# Editing a nanobody against a DUF721 domain-containing protein

Target, a DUF721 domain-containing protein from a Gammaproteobacteria bacterium: MKKISSFLPKHVINKQDLLTHINTQLNHILEDKLKTKVTITSIKDNILIVFCEDSSVATLMRFEKHRYLKLLNQNSRIKILDMKICI

Starting nanobody, numbered sequentially along the chain: QVQLQESGGGLVQAGGSLRLSCAASGSDFRYFFFGWYRQAPGKEREQVAGIRSDGTTYYADSVKGRFTISRDNDTVYLQMNSLKPEDTAVYYCAALDYRLVGSGPATLYWGQGTQVTVSS

The predicted pose of the binder on its target:
């Protein structure tokens, strides 16, 4: 059985479409004051690389990492294993 | 000015229970998020549980269903049931003033820790 067909919608998914989807999901979770201050820039080995505007936003994201992972995985098409928080 | 003081740690047999408390003072805590962290020897400090100012809670997978975080004004609790030797660590209370998030430098407050030891 071709494994890749079971992880795609009936149409094409590329990395940019995946990042856009996950960023959209993150923005639904984030409170308004944070929506412009946090961006998922890439996915490497099922780990999200997340950039934050400043150290206070990064501290919050690290503080609530388990919450974000749980919420993102509820609707994710891929398994998200972790988040690497960068400034 | 913000101070966090943990209590309730000790020695307990596997399968037992402990209740940790964290008394917070020196600010208005209505908008604070709180968490419990732990650090075992030779390991990095890890979050065990967190509670938002609106009461929403979240947990590390390793303690889900066994540990319960709660708060009452400026006191935060961690009820730990079905304790395992792997839960042995120094437990730290942490606090974050959510009002300051997005305003530059982080402010994260820590308690001094309380030892929990779970024997076989």
């Amino acid at each position: 059985m071709k494994k890749i067909s079971s992880f795609l919608p009936k149409h094409v998914i590329n990395k940019q479409d995946l990042l856009t989807h996950i960023n959209t999901q993150l923005n639904h979770i984030l409170e308004d004051k944070l929506k412009t201050k946090v961006t998922i820039t890439s996915i490497k080995d099922n780990i999200l690389i997340v950039f934050c505007e400043d150290s206070s936003v990064a501290t919050l994201m690290r503080f609530e990492k388990h919450r974000y992972l749980k919420l993102l995985n509820q609707n994710s098409r891929i398994k998200i294993l972790d988040m690497k928080i960068c400034i | 000015q913000v101070q966090l003081q943990e209590s309730g740690g000790g020695l307990v047999q596997a399968g037992g229970s402990l209740r940790l408390s964290c008394a917070a003072s020196g600010s208005d805590f209505r908008y604070f998020f709180f968490g419990w962290y732990r650090q075992a020897p030779g390991k990095e400090r890890e979050q065990v549980a967190g509670i938002r100012s609106d009461g929403t809670t979240y947990y590390a997978d390793s303690v889900k269903g066994r540990f319960t975080i709660s708060r009452d004004n400026d006191t935060v609790y961690l009820q730990m049931n079905s304790l395992k030797p792997e839960d042995t660590a120094v437990y730290y209370c942490a606090a974050l003033d959510y009002r300051l998030v997005g305003s530059g430098p982080a402010t994260l407050y820590w308690g001094q820790g309380t030892q929990v030891t779970v024997s076989s």

All structures and binding effects described here were predicted by computation, and none was measured.

## Design 1: S103T

Ser103, in the nanobody's CDR3, only grazed target Ser56. With threonine there, the design scored above the starting sequence and became the parent sequence. The Thr103 backbone hydrogen-bonded to Ser56, while nanobody Gln47 reached target His66 and nanobody Leu96 reached target Thr59. The branched side chain may have steadied the loop.

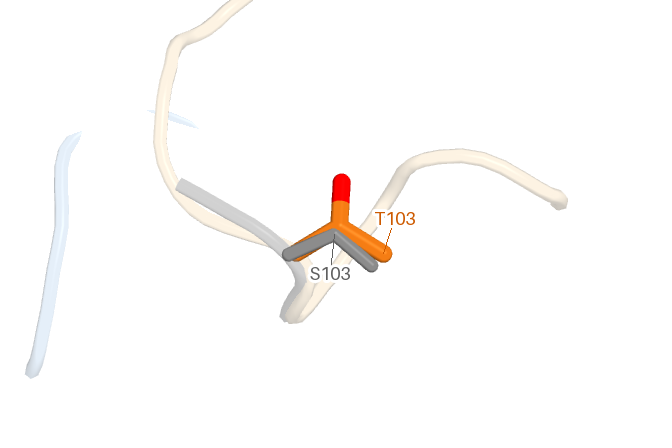
S103T, with the old side chain gray and the new one orange; target residues, blue in these close-ups, are too distant to appear here. Only one of the repeated predictions is pictured each time, with dashes for its possible hydrogen bonds; the description keeps to bonds found in a majority of the models.

## Design 2: Y58F and G102S

Tyr58 in CDR2 lay against target Glu64 and Arg67, and the backbone of CDR3 Gly102 hydrogen-bonded to target Lys37 and Ser56. The modelled interaction got stronger, and both edits were carried forward.

Phe58 added target Phe63 and His66 to its contacts. Ser102 leaned against Lys37 and hydrogen-bonded to it, keeping the backbone bond to Ser56. The Leu96 contact with target Thr59 was lost, as were backbone bonds from Thr103 and Gly104 to target Ser56 and Asp54, respectively. Broader aromatic packing or the new serine hydroxyl could explain the gain.

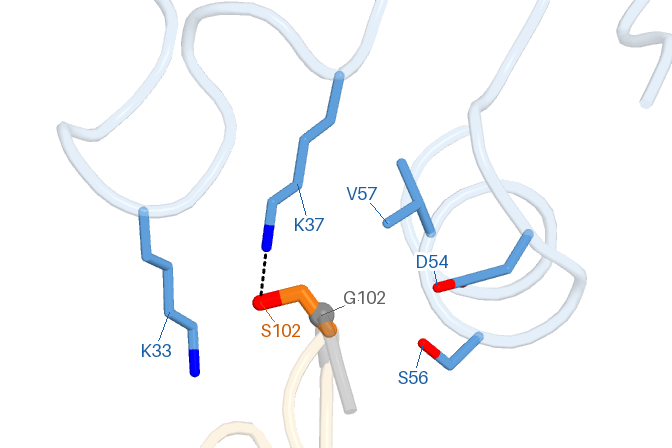
G102S with target Lys33, Lys37, Asp54, Ser56 and Val57.

## Design 3: F33Y and Y59D

Phe33 in CDR1 rested on target Leu60, Phe63 and Glu64, whereas CDR2 Tyr59 only brushed target His66. The design scored about level with the parent sequence, which was retained. Tyr33 kept the same partners, Asp59 stayed peripheral, and the nanobody's Ala106 backbone gained a hydrogen bond to target Thr59. Preserving the ring at 33 probably preserved the fit.

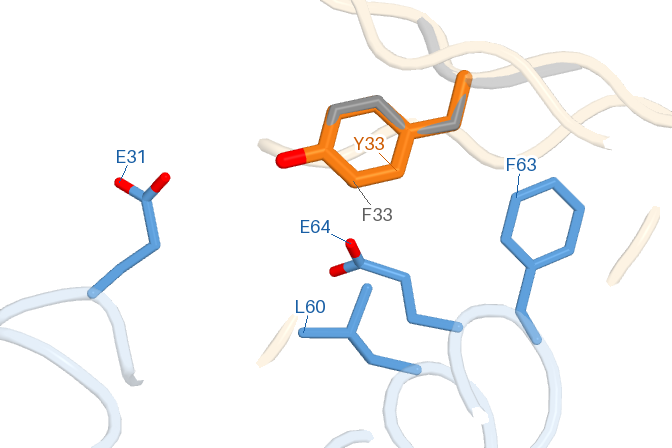
F33Y with target Glu31, Leu60, Phe63 and Glu64.

## Design 4: F33R and R52S

This pair replaced the Phe33 ring, over target Leu60 and Phe63, and CDR2 Arg52, which formed salt bridges with target Glu31 and Glu64 and lay alongside target Arg67. The design scored far below the parent sequence. It could not be placed reliably on the target. Putting a charge on a hydrophobic patch and removing the salt bridges were both plausible causes.

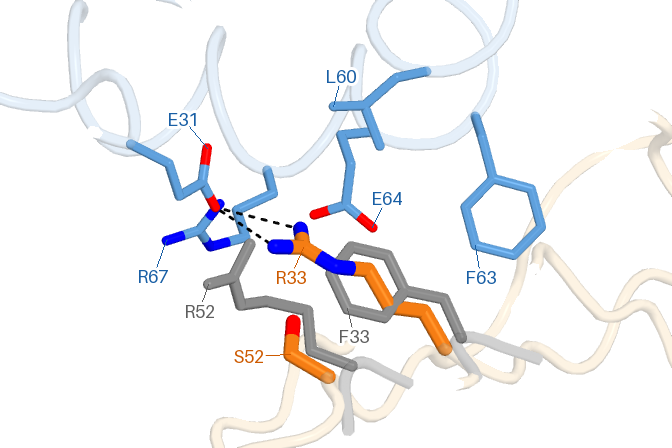
F33R and R52S with target Glu31, Leu60, Phe63, Glu64 and Arg67.

## Design 5: F58W

Nanobody Phe58 spanned target Phe63, Glu64, His66 and Arg67. Tryptophan left the modelled interaction essentially unchanged, so phenylalanine stayed. Trp58 touched the same residues, and the nanobody's Ala106 backbone bonded to target Thr59. The site apparently had room for a larger ring without rewarding it.

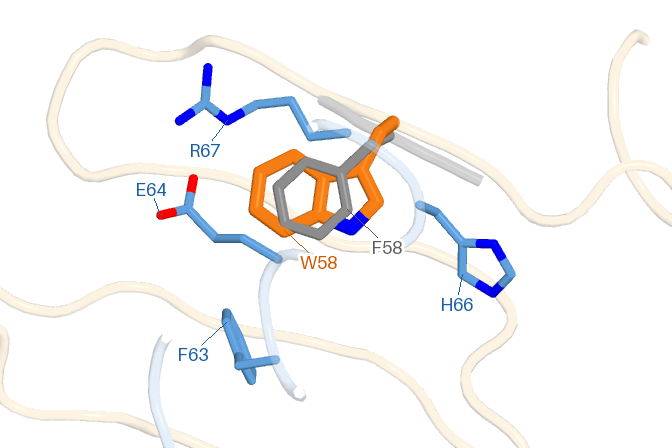
F58W with target Phe63, Glu64, His66 and Arg67.

## Design 6: F34Y

Phe34 in CDR1 had only marginal contact with target Phe63. Adding a hydroxyl made the modelled interaction much weaker. Tyr34 remained marginal, but nanobody Phe58 lost target Phe63 and Glu64, and framework Ala60 lost target His66. Position 34 usually points into a nanobody's core, so a buried hydroxyl may have distorted the binding face from behind.

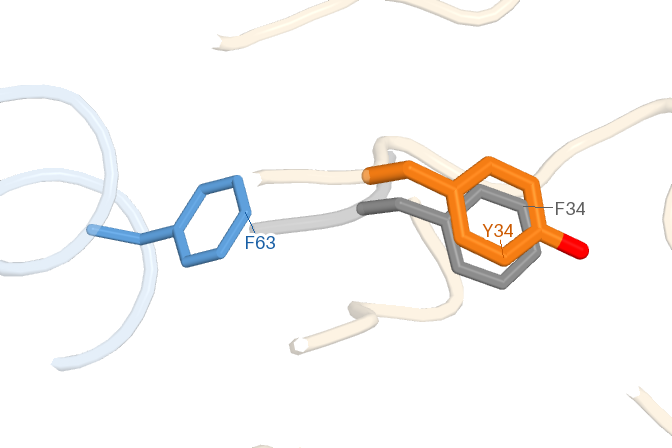
F34Y with target Phe63.

## Design 7: Y98M and L108H

In CDR3, Tyr98 hydrogen-bonded to target Glu31, bonded through its backbone to Lys33, and lay against both and Leu60. Nanobody Leu108 covered target Thr59 and Phe63. The pair scored far below the parent sequence, and no dependable binding pose emerged. Methionine lacks tyrosine's ring and hydroxyl, and histidine brings polarity to a greasy patch, so either could have been responsible.

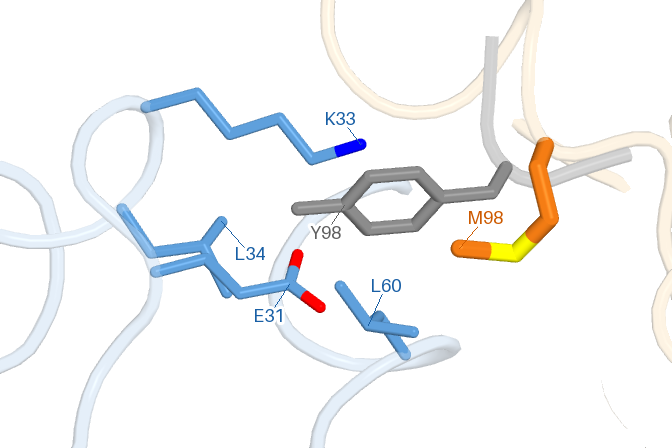
Y98M with target Glu31, Lys33, Leu34 and Leu60.

## Design 8: R52T and F58Y

Nanobody Arg52 paired with target Glu31 and Glu64, while Phe58 lay along the target helix from Phe63 to Arg67. With both edits, the modelled interaction weakened sharply and the docking became uncertain. Tyrosine had been accommodated at 58 in the starting sequence, making the loss of arginine the likelier cause, although this design did not isolate it.

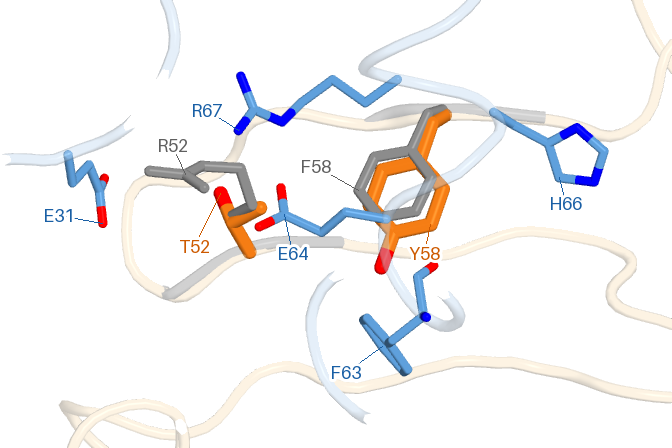
R52T and F58Y, overlaid on the parent's pose, with target Glu31, Phe63, Glu64, His66 and Arg67.

## Design 9: L100G

Leu100 in CDR3 scarcely reached target Ser56. The glycine version scored far below the parent sequence. Gly100 was equally peripheral, but nanobody Ser102 lost its hydrogen bond to target Lys37, and Leu108 came away from target Thr59. Leucine probably helped hold the loop in shape, something a flexible glycine would do poorly.

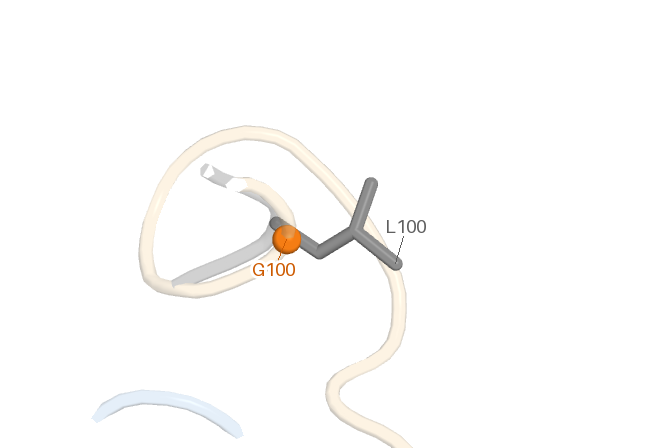
L100G, with no target residue near enough to be drawn.

## Design 10: P105I

Pro105 in CDR3 made no persistent contact with the target. Isoleucine strengthened the modelled interaction, and this design became the parent sequence.

The Ile105 backbone hydrogen-bonded to target Ser56. Nanobody Tyr98 shifted from target Lys33 to Leu34, Val101 settled against target Val57, and Ser102 against target Lys33, while Arg52 gave up its salt bridge to target Glu31. Replacing proline frees a backbone NH and relaxes the chain, which may have let CDR3 sit better on the hydrophobic surface.

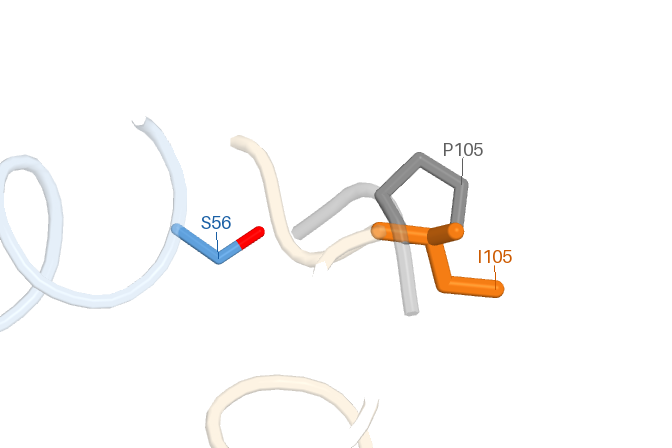
P105I with target Ser56.

## Design 11: G104P

Nanobody Gly104 hydrogen-bonded through its backbone to target Ser56. Proline put the design far below the parent sequence. Pro104 had no lasting target contact, and the preceding rearrangement was reversed: the CDR3 contacts gained with target Leu34, Val57 and Lys33 disappeared, Tyr98 returned to Lys33, and Arg52 again paired with target Glu31. The turn probably needed glycine's conformational freedom.

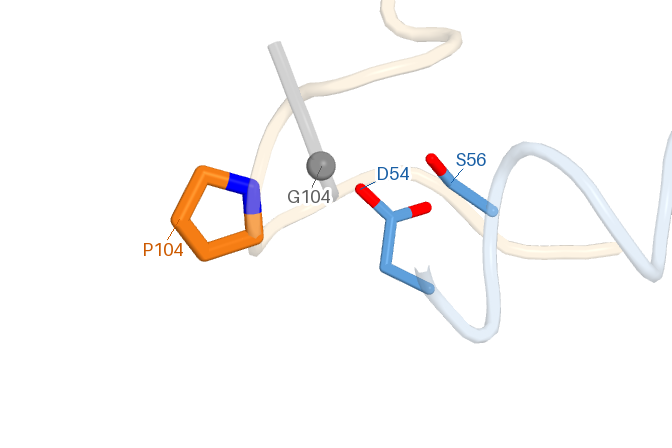
G104P with target Asp54 and Ser56.

## Design 12: A106Y

Ala106 in CDR3 sat against target Ser56 and bonded to it through the backbone. The modelled interaction was much weaker with tyrosine. Tyr106 made no stable contact, nanobody Arg52 and Phe58 lost their packing against target Glu64, and Phe58 also left target Phe63. The ring was likely too large for this close approach and displaced the binding face.

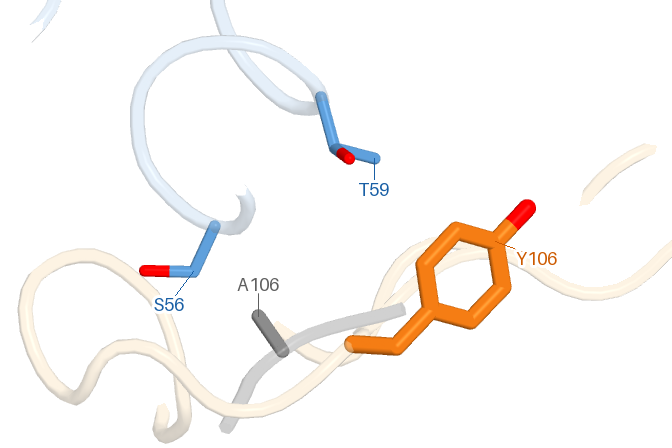
A106Y with target Ser56 and Thr59.

## Design 13: G104D

Here aspartate replaced nanobody Gly104, whose backbone bonded to target Ser56. This design scored far below the parent sequence. Asp104 did not hold on to the target, and nanobody Ser102 lost target Lys33 and Lys37. As with proline, Tyr98 moved from target Leu34 back to Lys33, and the Arg52 bridge to target Glu31 returned. Repulsion from target Asp54 may have contributed, but a need for glycine's small size and flexibility would explain both results.

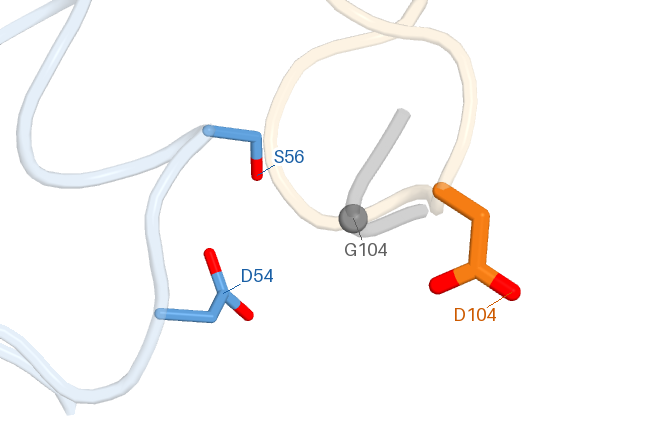
G104D with target Asp54 and Ser56.

## Design 14: R52K

Nanobody Arg52 formed a salt bridge with target Glu64 and lay against target Arg67 despite their like charges. With lysine, the modelled interaction became much weaker. Lys52 kept all these contacts, so they did not explain the drop. Arginine's flat guanidinium group, able to stack on another arginine and donate several hydrogen bonds, may have mattered beyond its charge.

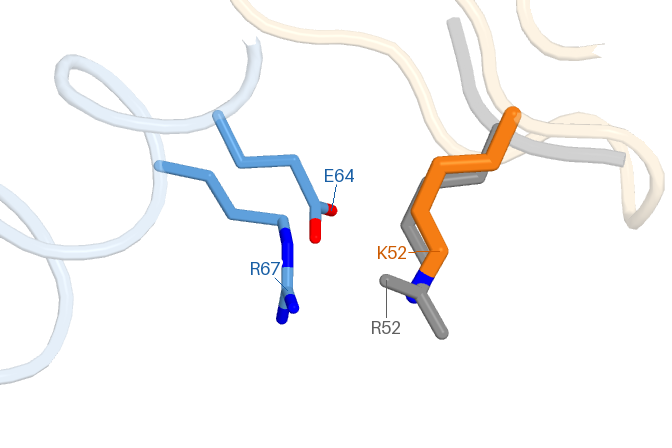
R52K with target Glu64 and Arg67.

## Design 15: F33Q and R52I

Nanobody Phe33 covered target Leu60, Phe63 and Glu64, and Arg52 met Glu64 and Arg67. Replacing both left the design far below the parent sequence, with no trustworthy model of the complex. Glutamine would be a poor partner for the hydrophobic patch, and isoleucine cannot form a salt bridge. Their shares of the loss could not be separated.

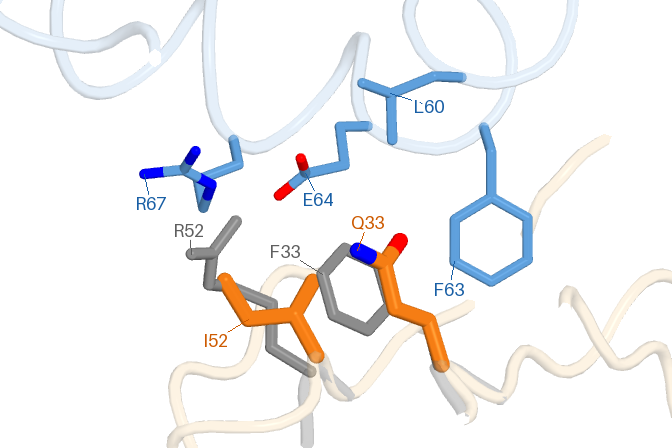
F33Q and R52I, overlaid on the parent's pose, with target Leu60, Phe63, Glu64 and Arg67.

## Design 16: S102T

Nanobody Ser102 touched target Lys33 and made a backbone hydrogen bond to target Lys37. Threonine scored about the same, and the parent sequence stood. Thr102 kept Lys33 but lost the Lys37 bond, and framework Lys64 came near the like-charged target Lys70. Either small hydroxyl-bearing residue seemed to suit this position.

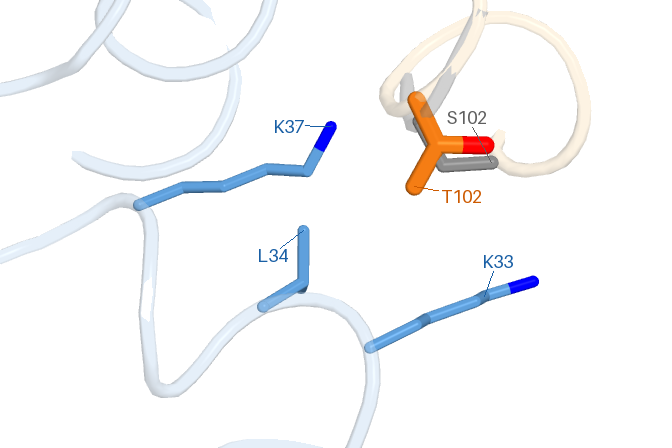
S102T with target Lys33, Leu34 and Lys37.

## Design 17: L108I

Leu108 in CDR3 lay over target Thr59 and Phe63. Its isomer gave a much weaker modelled interaction. Ile108 touched the same residues, but nanobody Arg52 lost packing against target Glu64, Phe58 lost target Phe63, and Ser102 lost its bond to target Lys37. Branching closer to the backbone may have shifted how the whole nanobody sat.

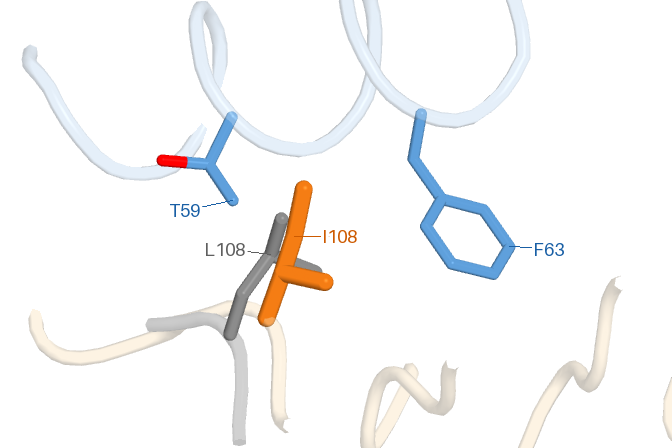
L108I with target Thr59 and Phe63.

## Design 18: Y98L

Tyr98 in CDR3 hydrogen-bonded to target Glu31 and rested against Glu31, Leu34 and Leu60. The leucine design scored far below the parent sequence. Leu98 retained only Leu60, and a restored salt bridge from nanobody Arg52 to target Glu31 did not compensate. The site apparently favored tyrosine's reach and hydroxyl, consistent with the earlier design containing methionine.

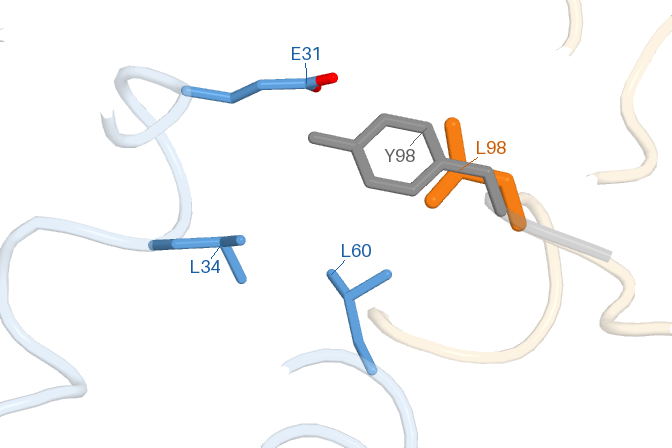
Y98L with target Glu31, Leu34 and Leu60.

## Design 19: F34H and F58N

Nanobody Phe34 just skimmed target Phe63, while Phe58 covered Phe63, Glu64, His66 and Arg67. Together, the edits weakened the modelled interaction greatly. His34 remained marginal, and Asn58 kept only His66. Nanobody Arg52 lost packing against target Glu64, Tyr98 left target Leu34, and Gly104 lost its bond to target Ser56. Both the missing ring at 58 and added polarity at 34 may have contributed.

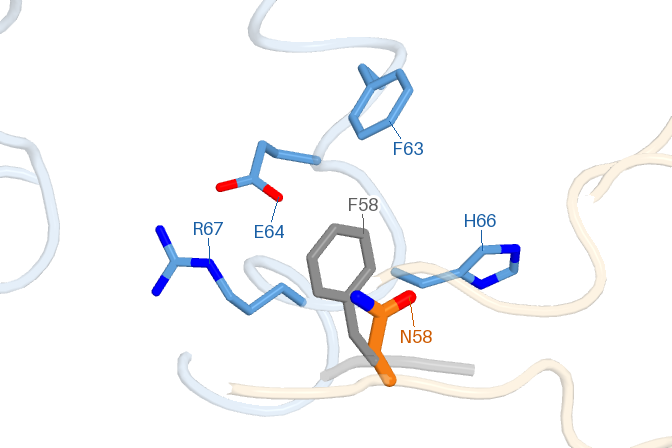
F58N with target Phe63, Glu64, His66 and Arg67.

## The final design and what the target favors

Design 10 was the best overall, carrying Y58F, G102S, S103T and P105I. It scored far above the starting sequence, and its interface was predicted with confidence.

Final nanobody: QVQLQESGGGLVQAGGSLRLSCAASGSDFRYFFFGWYRQAPGKEREQVAGIRSDGTTFYADSVKGRFTISRDNDTVYLQMNSLKPEDTAVYYCAALDYRLVSTGIATLYWGQGTQVTVSS

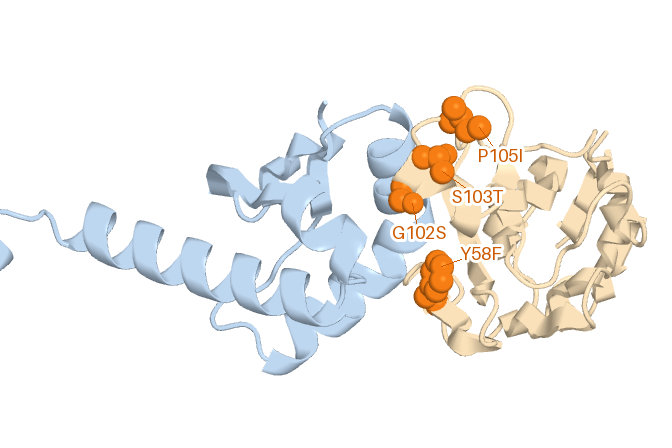
The final complex, with the target pale blue, the nanobody pale orange and the side chains that differ from the start as orange spheres.

The predictions favored a nonpolar, largely aromatic face over target Leu60 and Phe63, supplied by nanobody Phe33, Tyr37, Phe58, Leu96 and Leu108, with Gln47 hydrogen-bonding to the Phe63 backbone. Tyrosine appeared acceptable at 33 and tryptophan at 58, whereas 108 preferred leucine even to isoleucine. Beside this patch, the models favored arginine at nanobody position 52 for target Glu64, and tyrosine at 98 to link target Glu31 with Leu34 and Leu60.

Around target Ser56, the predictions favored a CDR3 able to offer backbone hydrogen bonds: glycine at 104, isoleucine over proline at 105, and a small alanine at 106. Threonine at 103 supported this stretch, with Val101 against target Leu34, Val57 and Leu60, and serine or threonine at 102 by target Lys33.

The edits to avoid, on these predictions, were replacing nanobody Arg52, Tyr98 or Gly104, adding bulk at 106, and making the hydrophobic face polar. Nanobody Phe34 and Leu100 were also best left alone, probably because they shaped the binding surface while hardly touching the target themselves.